Nanobody design against a peptidase M14 domain-containing protein

The target is a peptidase M14 domain-containing protein from a bony vertebrate (Euteleostomi), and the sequence used may be just one domain of it. The binder is a nanobody of 122 residues. Everything said here about binding, structures and outcomes alike, comes from computational prediction and has not been measured.

Target sequence: LHLNWAMWMDCGVHAREWISPAFCQWFVREALGSYQHDSTMRRLMNHLRIFVMPVFNVDGYHYSWKTDRFWRKTRSKNAKYHCRGVDANRNWKVKWCDEGASRHPCDDTYCGPFPESEPEVRAAARFLRKNRKRLQAYISIHAYAQMLLYPYSYKYATIPNFNCVVSVWSQNAVTALYSAHGVRYRYGPASTTLYVSSGSSIDWAYRHGVPYAFAFELRDTGHYGFLLPEALITPTCTETMRAVRSIALGLLRKCTS

Starting nanobody sequence: QVQLVESGGGLVQPGGSLRLSCAASGFTSDNIVMGWYRQAPGKQRELVARFLKNGNNEYADSVKGRFTISGDNAKNTVYLQMNSLKPEDTAVYYCNAKVLGPSSFLGDEDYWGQGTQVTVSS

Structure prediction before any mutation:
């Protein structure tokens, strides 16, 4: 067991993905509330440092509540354009602003004027670099598509630890998720399972030595999209919690390639 | 092909009413969000109202209580009822249809109508 190992989870990178911040808050409440009576949760919290960023993009999140429900980006000003904001998941210093990102400030996938231009991304990257010796898992929670994604996003290629990521973490996590309500997730490299994109956080984390980097795309598959009904929040958080716990338990065990 | 057909603009006295309509055709996705924007001369295009299928429609602060958006998602048509019109409501009103990207890795596609002029003047 590695008593100093750590796991990072962020939510709310894209403003409109409201189920994501809801899950991070759910996770913290459930972990703290179950510590005394859930021996599995107690074991995880006693052996791992778990860092949670519940609302990564606070300015965008606020704007999506007040003004534009479908806002995605940050709210940073642009010097030459009336459009605001940068796609925080195109702003990381990893193949920055290559394929799958836009250089146009008004586009939804705008990569920013330079890598880590966004204070949110810069602060997170600094924290993750400071903790890289102990950081074993990086998880970013998004919506929607019902998918569990791992690197690479920026290219079509197999990661070196593919067997562990596919057979140990991804399969176990989606199986655990399914056990709650029968909801099916697809999993795979972000580039082939969705689309090629550059400057993403999971690629950055993997490049910086985090062996298990995942992005979740939570419920649903398009019927409600970003407007997931309130009644589905608890079921979605319950099943997602099982998947995240499965990944965390995997960190307490070694994976042999 | 995707088409947005707007109607209902015109000249009206202050305090009057107009009803705009917009019919969208040619979309293959059910994940479409429709609304109205406006642009006055020399100003930025701004969201006026958006029709949401969850019933929590959005309105600009400047039009709340005076404008009402309604629609039929099955027919991809939206209506904007504009009451108690003021001179500052004078603008070109544009219908918007936004095809939402299905995941966090994709951007949206925005489609715009040609615009209909609304003029509020005595």
């Amino acid at each position: 067991l590695h008593l100093n190992w750590a796991m990072w989870m962020d939510c709310g990178v894209h403003a409109r993905e409201w189920i994501s911040p809801a899950f991070c808050q759910w996770f913290v409440r459930e972990a703290l509330g179950s510590y005394q009576h859930d021996s599995t949760m107690r074991r995880l919290m006693n052996h791992l440092r778990i860092f949670v960023m519940p609302v990564f993009n606070v300015d965008g999140y606020h704007y999506s509540w007040k003004t534009d429900r479908f806002w995605r980006k940050t709210r940073s000003k642009n010097a030459k354009y009336h459009c605001r904001g940068v796609d925080a998941n195109r702003n990381w210093k990893v193949k920055w602003c290559d394929e799958g990102a836009s250089r146009h400030p008004c586009d939804d996938t705008y990569c920013g004027p330079f890598p880590e231009s966004e204070p949110e991304v810069r602060a997170a990257a600094r924290f993750l670099r400071k903790n890289r010796k102990r950081l074993q898992a990086y998880i970013s929670i998004h919506a929607y598509a019902q998918m569990l994604l791992y690197p690479y996003s920026y290219k079509y290629a197999t990661i070196p630890n593919f067997n562990c990521v596919v057979s140990v973490w991804s399969q176990n996590a989606v199986t655990a998720l399914y056990s709650a309500h029968g909801v099916r997730y697809r999993y795979g490299p972000a580039s082939t399972t969705l689309y090629v994109s550059s400057g993403s956080s999971i690629d950055w984390a993997y490049r910086h030595g985090v062996p298990y980097a995942f992005a979740f795309e939570l419920r649903d598959t398009g019927h409600y999209g970003f407007l997931l009904p309130e009644a589905l929040i608890t079921p979605t958080c319950t099943e997602t919690m099982r998947a995240v716990r499965s990944i965390a338990l995997g960190l307490l065990r070694k994976c042999t390639s | 092909q995707v088409q947005l057909v707007e109607s209902g603009g015109g000249l009206v006295q202050p305090g009057g009413s107009l009803r705009l309509s917009c019919a969208a055709s040619g979309f293959t996705s059910d994940n479409i969000v429709m609304g109205w924007y406006r642009q006055a001369p020399g100003k930025q295009r701004e969201l006026v109202a958006r029709f949401l299928k969850n019933g929590n429609n959005e309105y600009a602060d400047s039009v709340k209580g005076r404008f009402t958006i309604s629609g039929d998602n099955a027919k991809n048509t939206v209506y904007l009822q504009m009451n108690s019109l003021k001179p500052e409501d004078t603008a070109v009103y544009y219908c918007n249809a936004k095809v939402l990207g299905p995941s966090s890795f994709l951007g949206d596609e925005d489609y715009w109508g040609q615009g209909t002029q609304v003029t509020v003047s005595s």

The site is built mostly from loops. It includes a polar cluster of target residues His14, Arg16, Glu17, Arg72, His142 and Glu217, with Leu149, Leu194 and Tyr195 nearby. The nanobody's CDR3 reaches into this region, while CDR1 and CDR2 meet the target's Asp68 to Phe70 stretch, Tyr144 and Leu227.

Numbering is sequential along each chain and follows no antibody scheme. All mutations are in the binder, and each variant is compared with the template, meaning the best design so far.

Gly101Ala, in CDR3, is predicted to improve binding. The glycine only grazes target Arg16, Tyr144 and Phe226, whereas the alanine's backbone hydrogen-bonds to Tyr144. Binder Pro102 gives up its contact with that tyrosine, and binder Ser104 loses a backbone bond to target Glu217. Alanine allows fewer backbone conformations than glycine, so it may help by steadying the loop. This variant becomes the template.

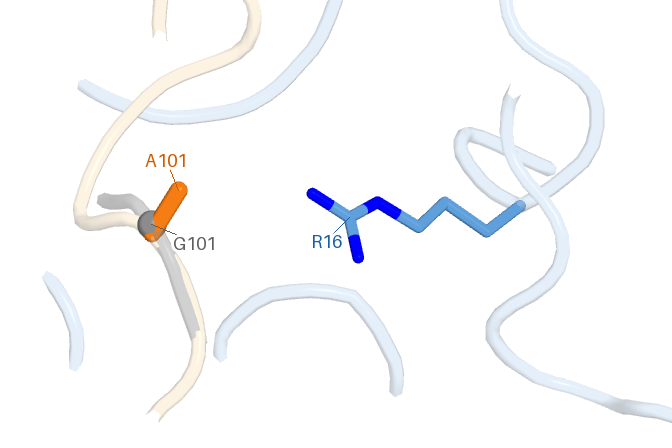
Gly101Ala beside target Arg16, with the old side chain in gray, the new one in orange and target residues in blue. In every panel, a dashed line is a polar contact in that particular model; some don't hold up in repeat predictions, and the text doesn't count them.

Ser104Arg, further along CDR3, is predicted to impair binding. The serine hydrogen-bonds to target His142 and Glu217 through its side chain and to Arg72 through its backbone. The arginine keeps none of this and lies against target Met147 and Leu194 instead, while binder Phe105 loses its hold on target Arg90 and Leu149. The long side chain probably cannot fit where the hydroxyl sits and shifts the loop tip.

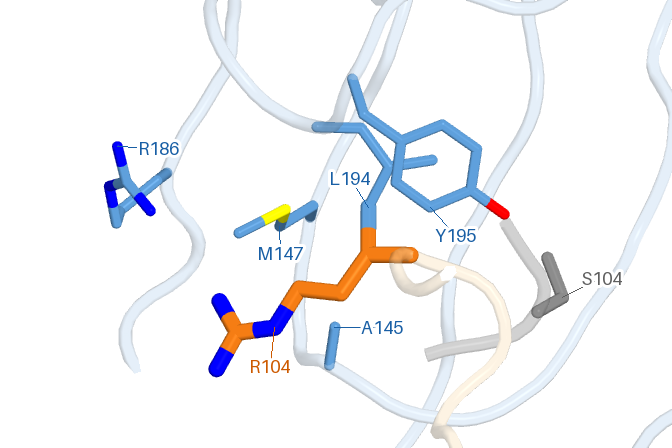
Ser104Arg, with the old binder laid onto the new pose, among target Ala145, Met147, Arg186, Leu194 and Tyr195.

With Asp108Asn, also in CDR3, predicted binding is greatly impaired. The binder's aspartate forms a salt bridge with target Arg16, although it also sits near the like charge of the target's own Asp108. Asparagine removes that repulsion and keeps the backbone bond to target Asp108, but offers Arg16 only a neutral hydrogen bond. Since the side chains are nearly the same shape, the charge pairing appears to be worth much more than the repulsion costs.

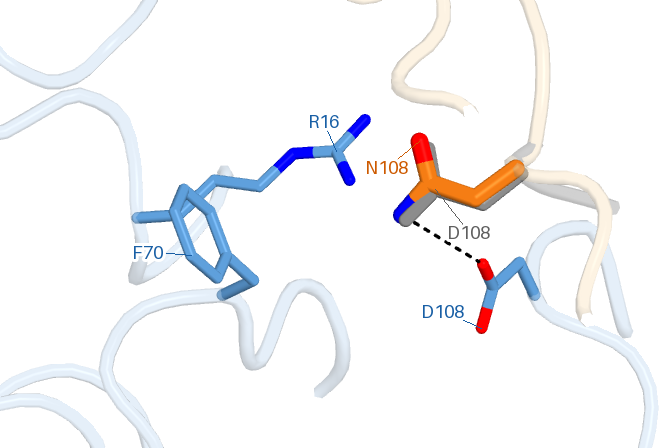
Binder mutation Asp108Asn with target Arg16, Phe70 and Asp108.

Leu100Trp, in CDR3, is predicted to impair binding severely. The leucine rests against target Phe70, but the tryptophan variant cannot be placed on the target with confidence, so its contacts cannot be interpreted. The indole may simply be too large for this space.

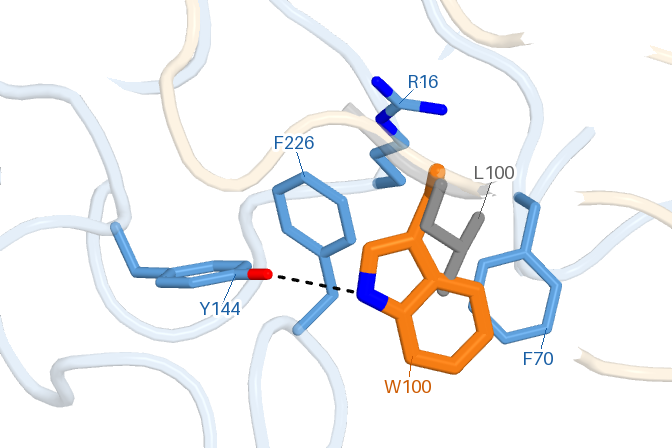
Leu100Trp with target Arg16, Phe70, Tyr144 and Phe226.

The CDR2 mutation Arg50Lys is expected to impair binding. Both residues form a salt bridge with target Asp68, but only arginine also lies against Phe70. Its flat guanidinium group is well suited to an aromatic neighbor, which suggests that this position needs shape as well as positive charge.

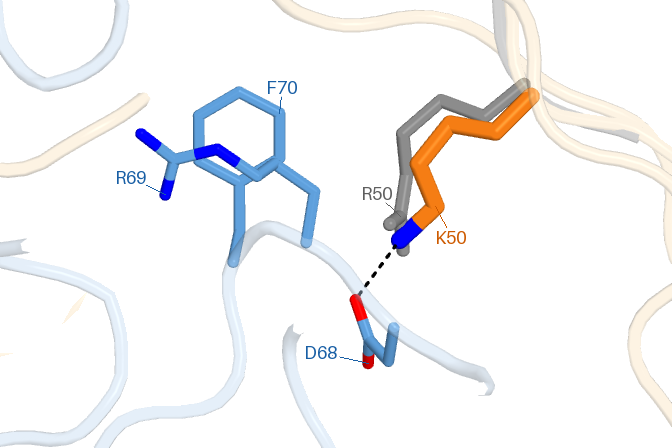
Arg50Lys with target Asp68, Arg69 and Phe70.

Predicted binding improves with Glu58Ser, also in CDR2. The glutamate touches target Arg69 and hydrogen-bonds to its backbone, but brings a negative charge close to target Asp68. Serine preserves the hydrogen bond without that charge. Framework residues join in as well, with binder Leu47 meeting target Asp68 and binder Lys64 bonding to the backbone of target Lys66. Relief of repulsion and a smaller side chain plausibly let this face settle closer. The template now carries Gly101Ala/Glu58Ser.

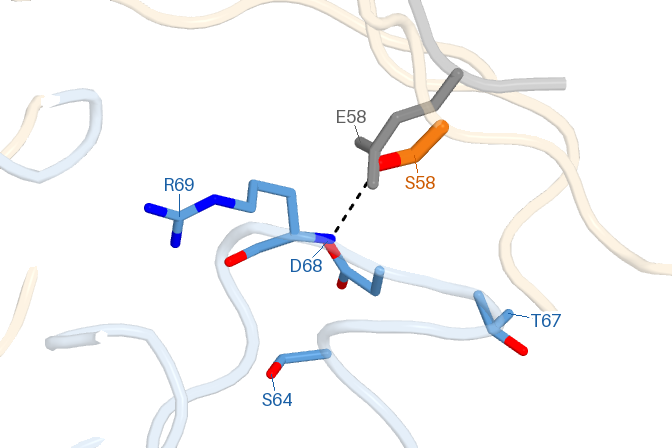
Glu58Ser with target Ser64, Thr67, Asp68 and Arg69.

Lys53Pro, in CDR2, is predicted to impair binding. The lysine hydrogen-bonds to the backbone of target His223, and proline replaces this with a nonpolar contact to Leu227. The lost bond may be responsible, or proline's ring may constrain the loop unfavorably.

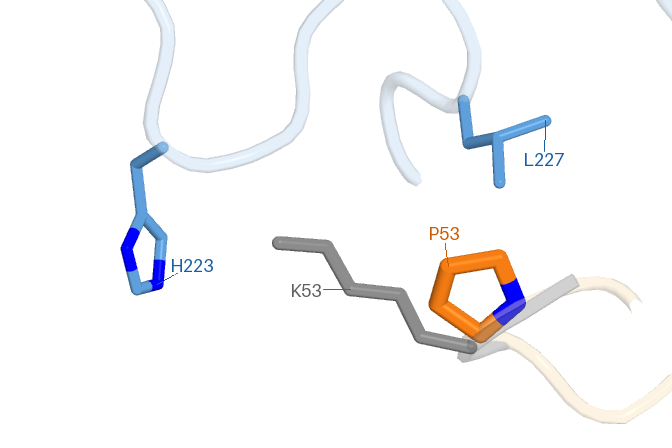
Lys53Pro with target His223 and Leu227.

In CDR1, Asn31Phe greatly impairs predicted binding. The asparagine hydrogen-bonds to target Tyr144, which a phenylalanine side chain cannot do, and the ring lies against target Gly222 instead. A bulky nonpolar group seems a poor exchange for a compact polar partner to the tyrosine.

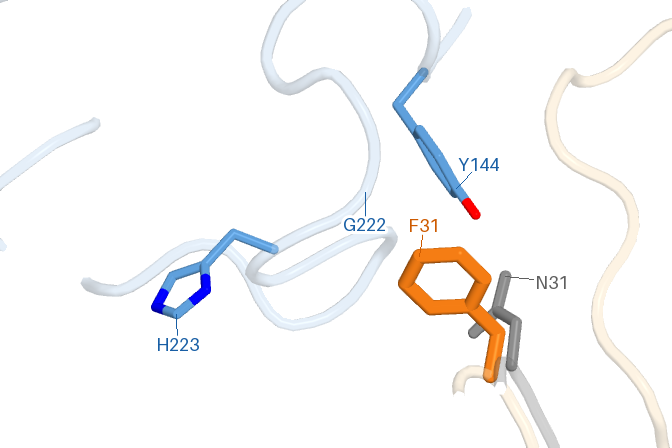
Asn31Phe with target Tyr144, Gly222 and His223.

Ser58Phe is predicted to impair binding by a wide margin. The ring contacts target Lys66 and Thr67, but the serine's hydrogen bond to the Arg69 backbone disappears. Binder Leu52 also loses contact with Arg69, and binder Lys64 its bond to target Lys66. Taken with the glutamate result, this suggests that removing charge is not enough, and that position 58 does best when small and able to hydrogen-bond.

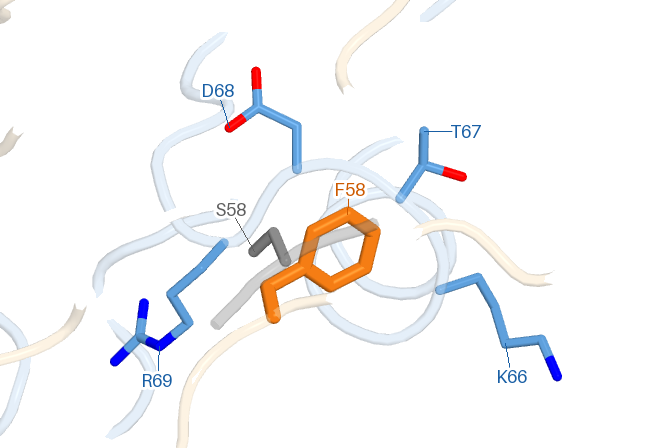
Ser58Phe with target Lys66, Thr67, Asp68 and Arg69.

For Ser104Asn, the prediction is impaired binding. Asparagine makes polar contacts with target Asn89, Arg90, Tyr195 and Glu217, but gives up the serine's bonds to His142 and Arg72. As with arginine, binder Phe105 comes away from target Leu149. Both larger residues appear to displace the loop tip, and new hydrogen bonds do not make up for it.

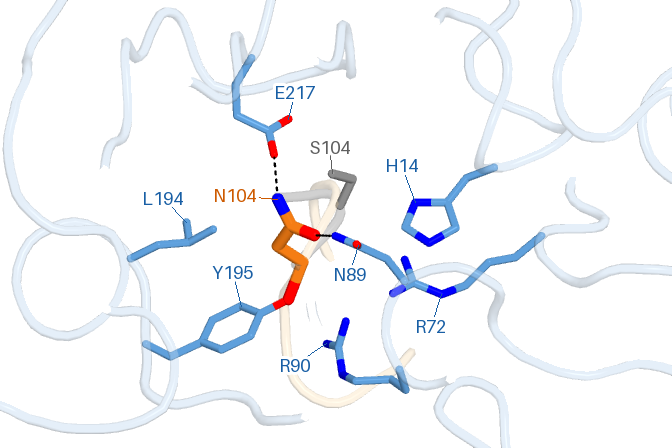
Ser104Asn with target His14, Arg72, Asn89, Arg90, Leu194, Tyr195 and Glu217.

Leu52Trp, in CDR2, is expected to impair binding sharply. Leucine nestles against target Arg69 and Phe70, whereas tryptophan keeps Phe70 and trades Arg69 for Leu227. The bonds from binder Ser58 and Lys64 to the target backbone are also lost, so the extra bulk probably pushes this face away from the target loop.

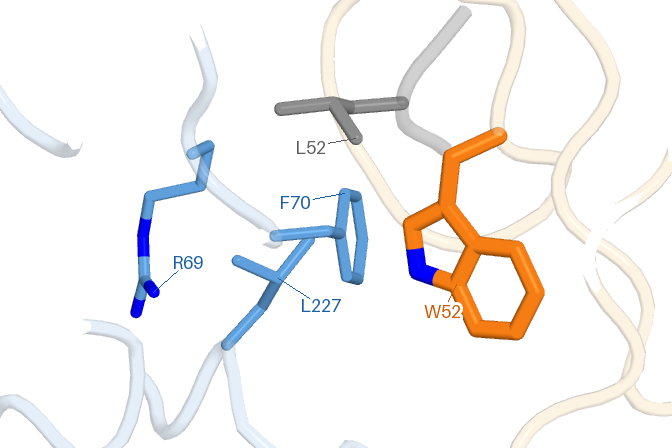
Leu52Trp with target Arg69, Phe70 and Leu227.

Leu100Ile is predicted to improve binding. In the template the leucine contacts target Phe70, while isoleucine reaches both Phe70 and Phe226. Unlike tryptophan it adds no volume, and its branching may simply fit these rings better. Binder Ser104 exchanges its side-chain bond to target Glu217 for one to His14, and binder Ala101 loses its bond to target Tyr144, so that bond is evidently dispensable. The template becomes Gly101Ala/Glu58Ser/Leu100Ile.

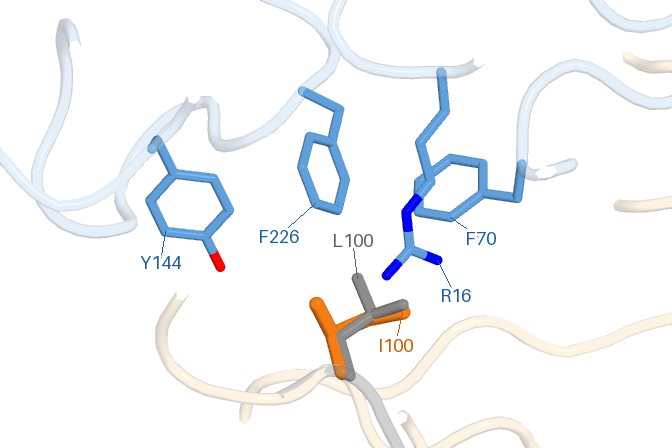
Leu100Ile with target Arg16, Phe70, Tyr144 and Phe226.

With Leu52Val, binding is predicted to be impaired. Valine keeps the leucine's contacts with target Arg69 and Phe70 and adds Leu227, which binder Asn54 no longer touches. These changes do not clearly explain the result. With both a larger and a smaller residue faring worse, leucine may be the closest match to the space.

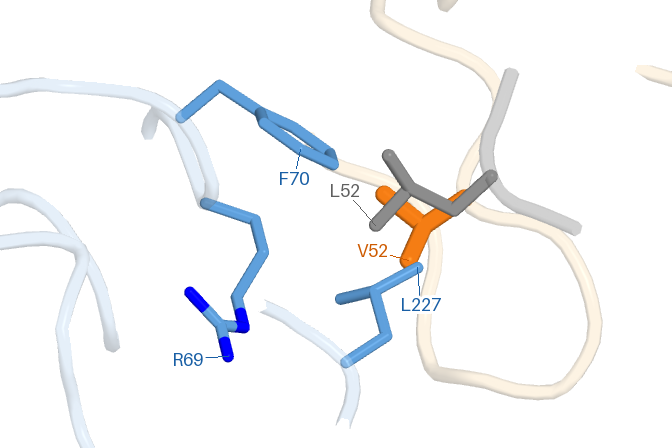
Leu52Val with target Arg69, Phe70 and Leu227.

Gly107Asp, in CDR3, impairs predicted binding. The glycine only brushes target Asp108 and Thr109, while the aspartate hydrogen-bonds to both the side chain and backbone of Thr109. However, binder Leu106 loses its backbone bond to target Arg72, and binder Ser104 swaps its bonds to target His14 and Glu17 for one to Glu217. Glycine may allow a loop shape that aspartate disturbs.

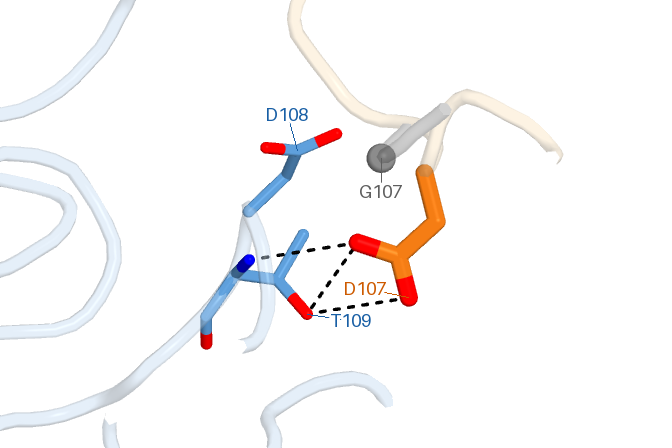
Gly107Asp with target Asp108 and Thr109.

The best design overall is Gly101Ala/Glu58Ser/Leu100Ile. It is predicted to bind far better than the starting nanobody, and its interface is modelled with confidence.

Final nanobody sequence: QVQLVESGGGLVQPGGSLRLSCAASGFTSDNIVMGWYRQAPGKQRELVARFLKNGNNSYADSVKGRFTISGDNAKNTVYLQMNSLKPEDTAVYYCNAKVIAPSSFLGDEDYWGQGTQVTVSS

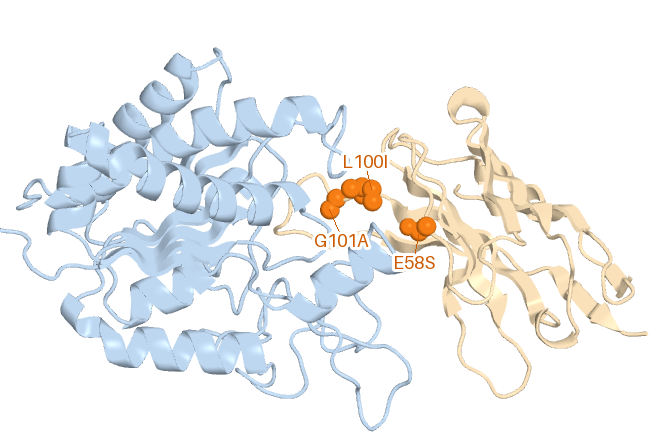
The final complex, with the target in pale blue, the binder in pale orange and the side chains that differ from the start as orange spheres.

The predictions favor a CDR3 that places a small hydroxyl, Ser104, among target His14, Glu17 and His142. Binder Phe105 and Leu106, which were not varied, support it with hydrophobic contacts to target Leu149, Leu194 and Tyr195. The same loop does best with a negative charge at 108 for target Arg16, isoleucine at 100 for target Phe70 and Phe226, alanine at 101 and glycine at 107.

Outside CDR3, the models favor Arg50 to engage both Asp68 and Phe70 of the target, leucine at 52, and a small, neutral hydrogen-bonding residue at 58. Asn31 is preferred as the partner of target Tyr144, and lysine is preferred to proline at 53. The predictions argue against large aromatic residues at 31, 52, 58 and 100, a larger side chain at 104, an acid at 58 beside target Asp68, and new contacts that come at the cost of the CDR3 tip's fit.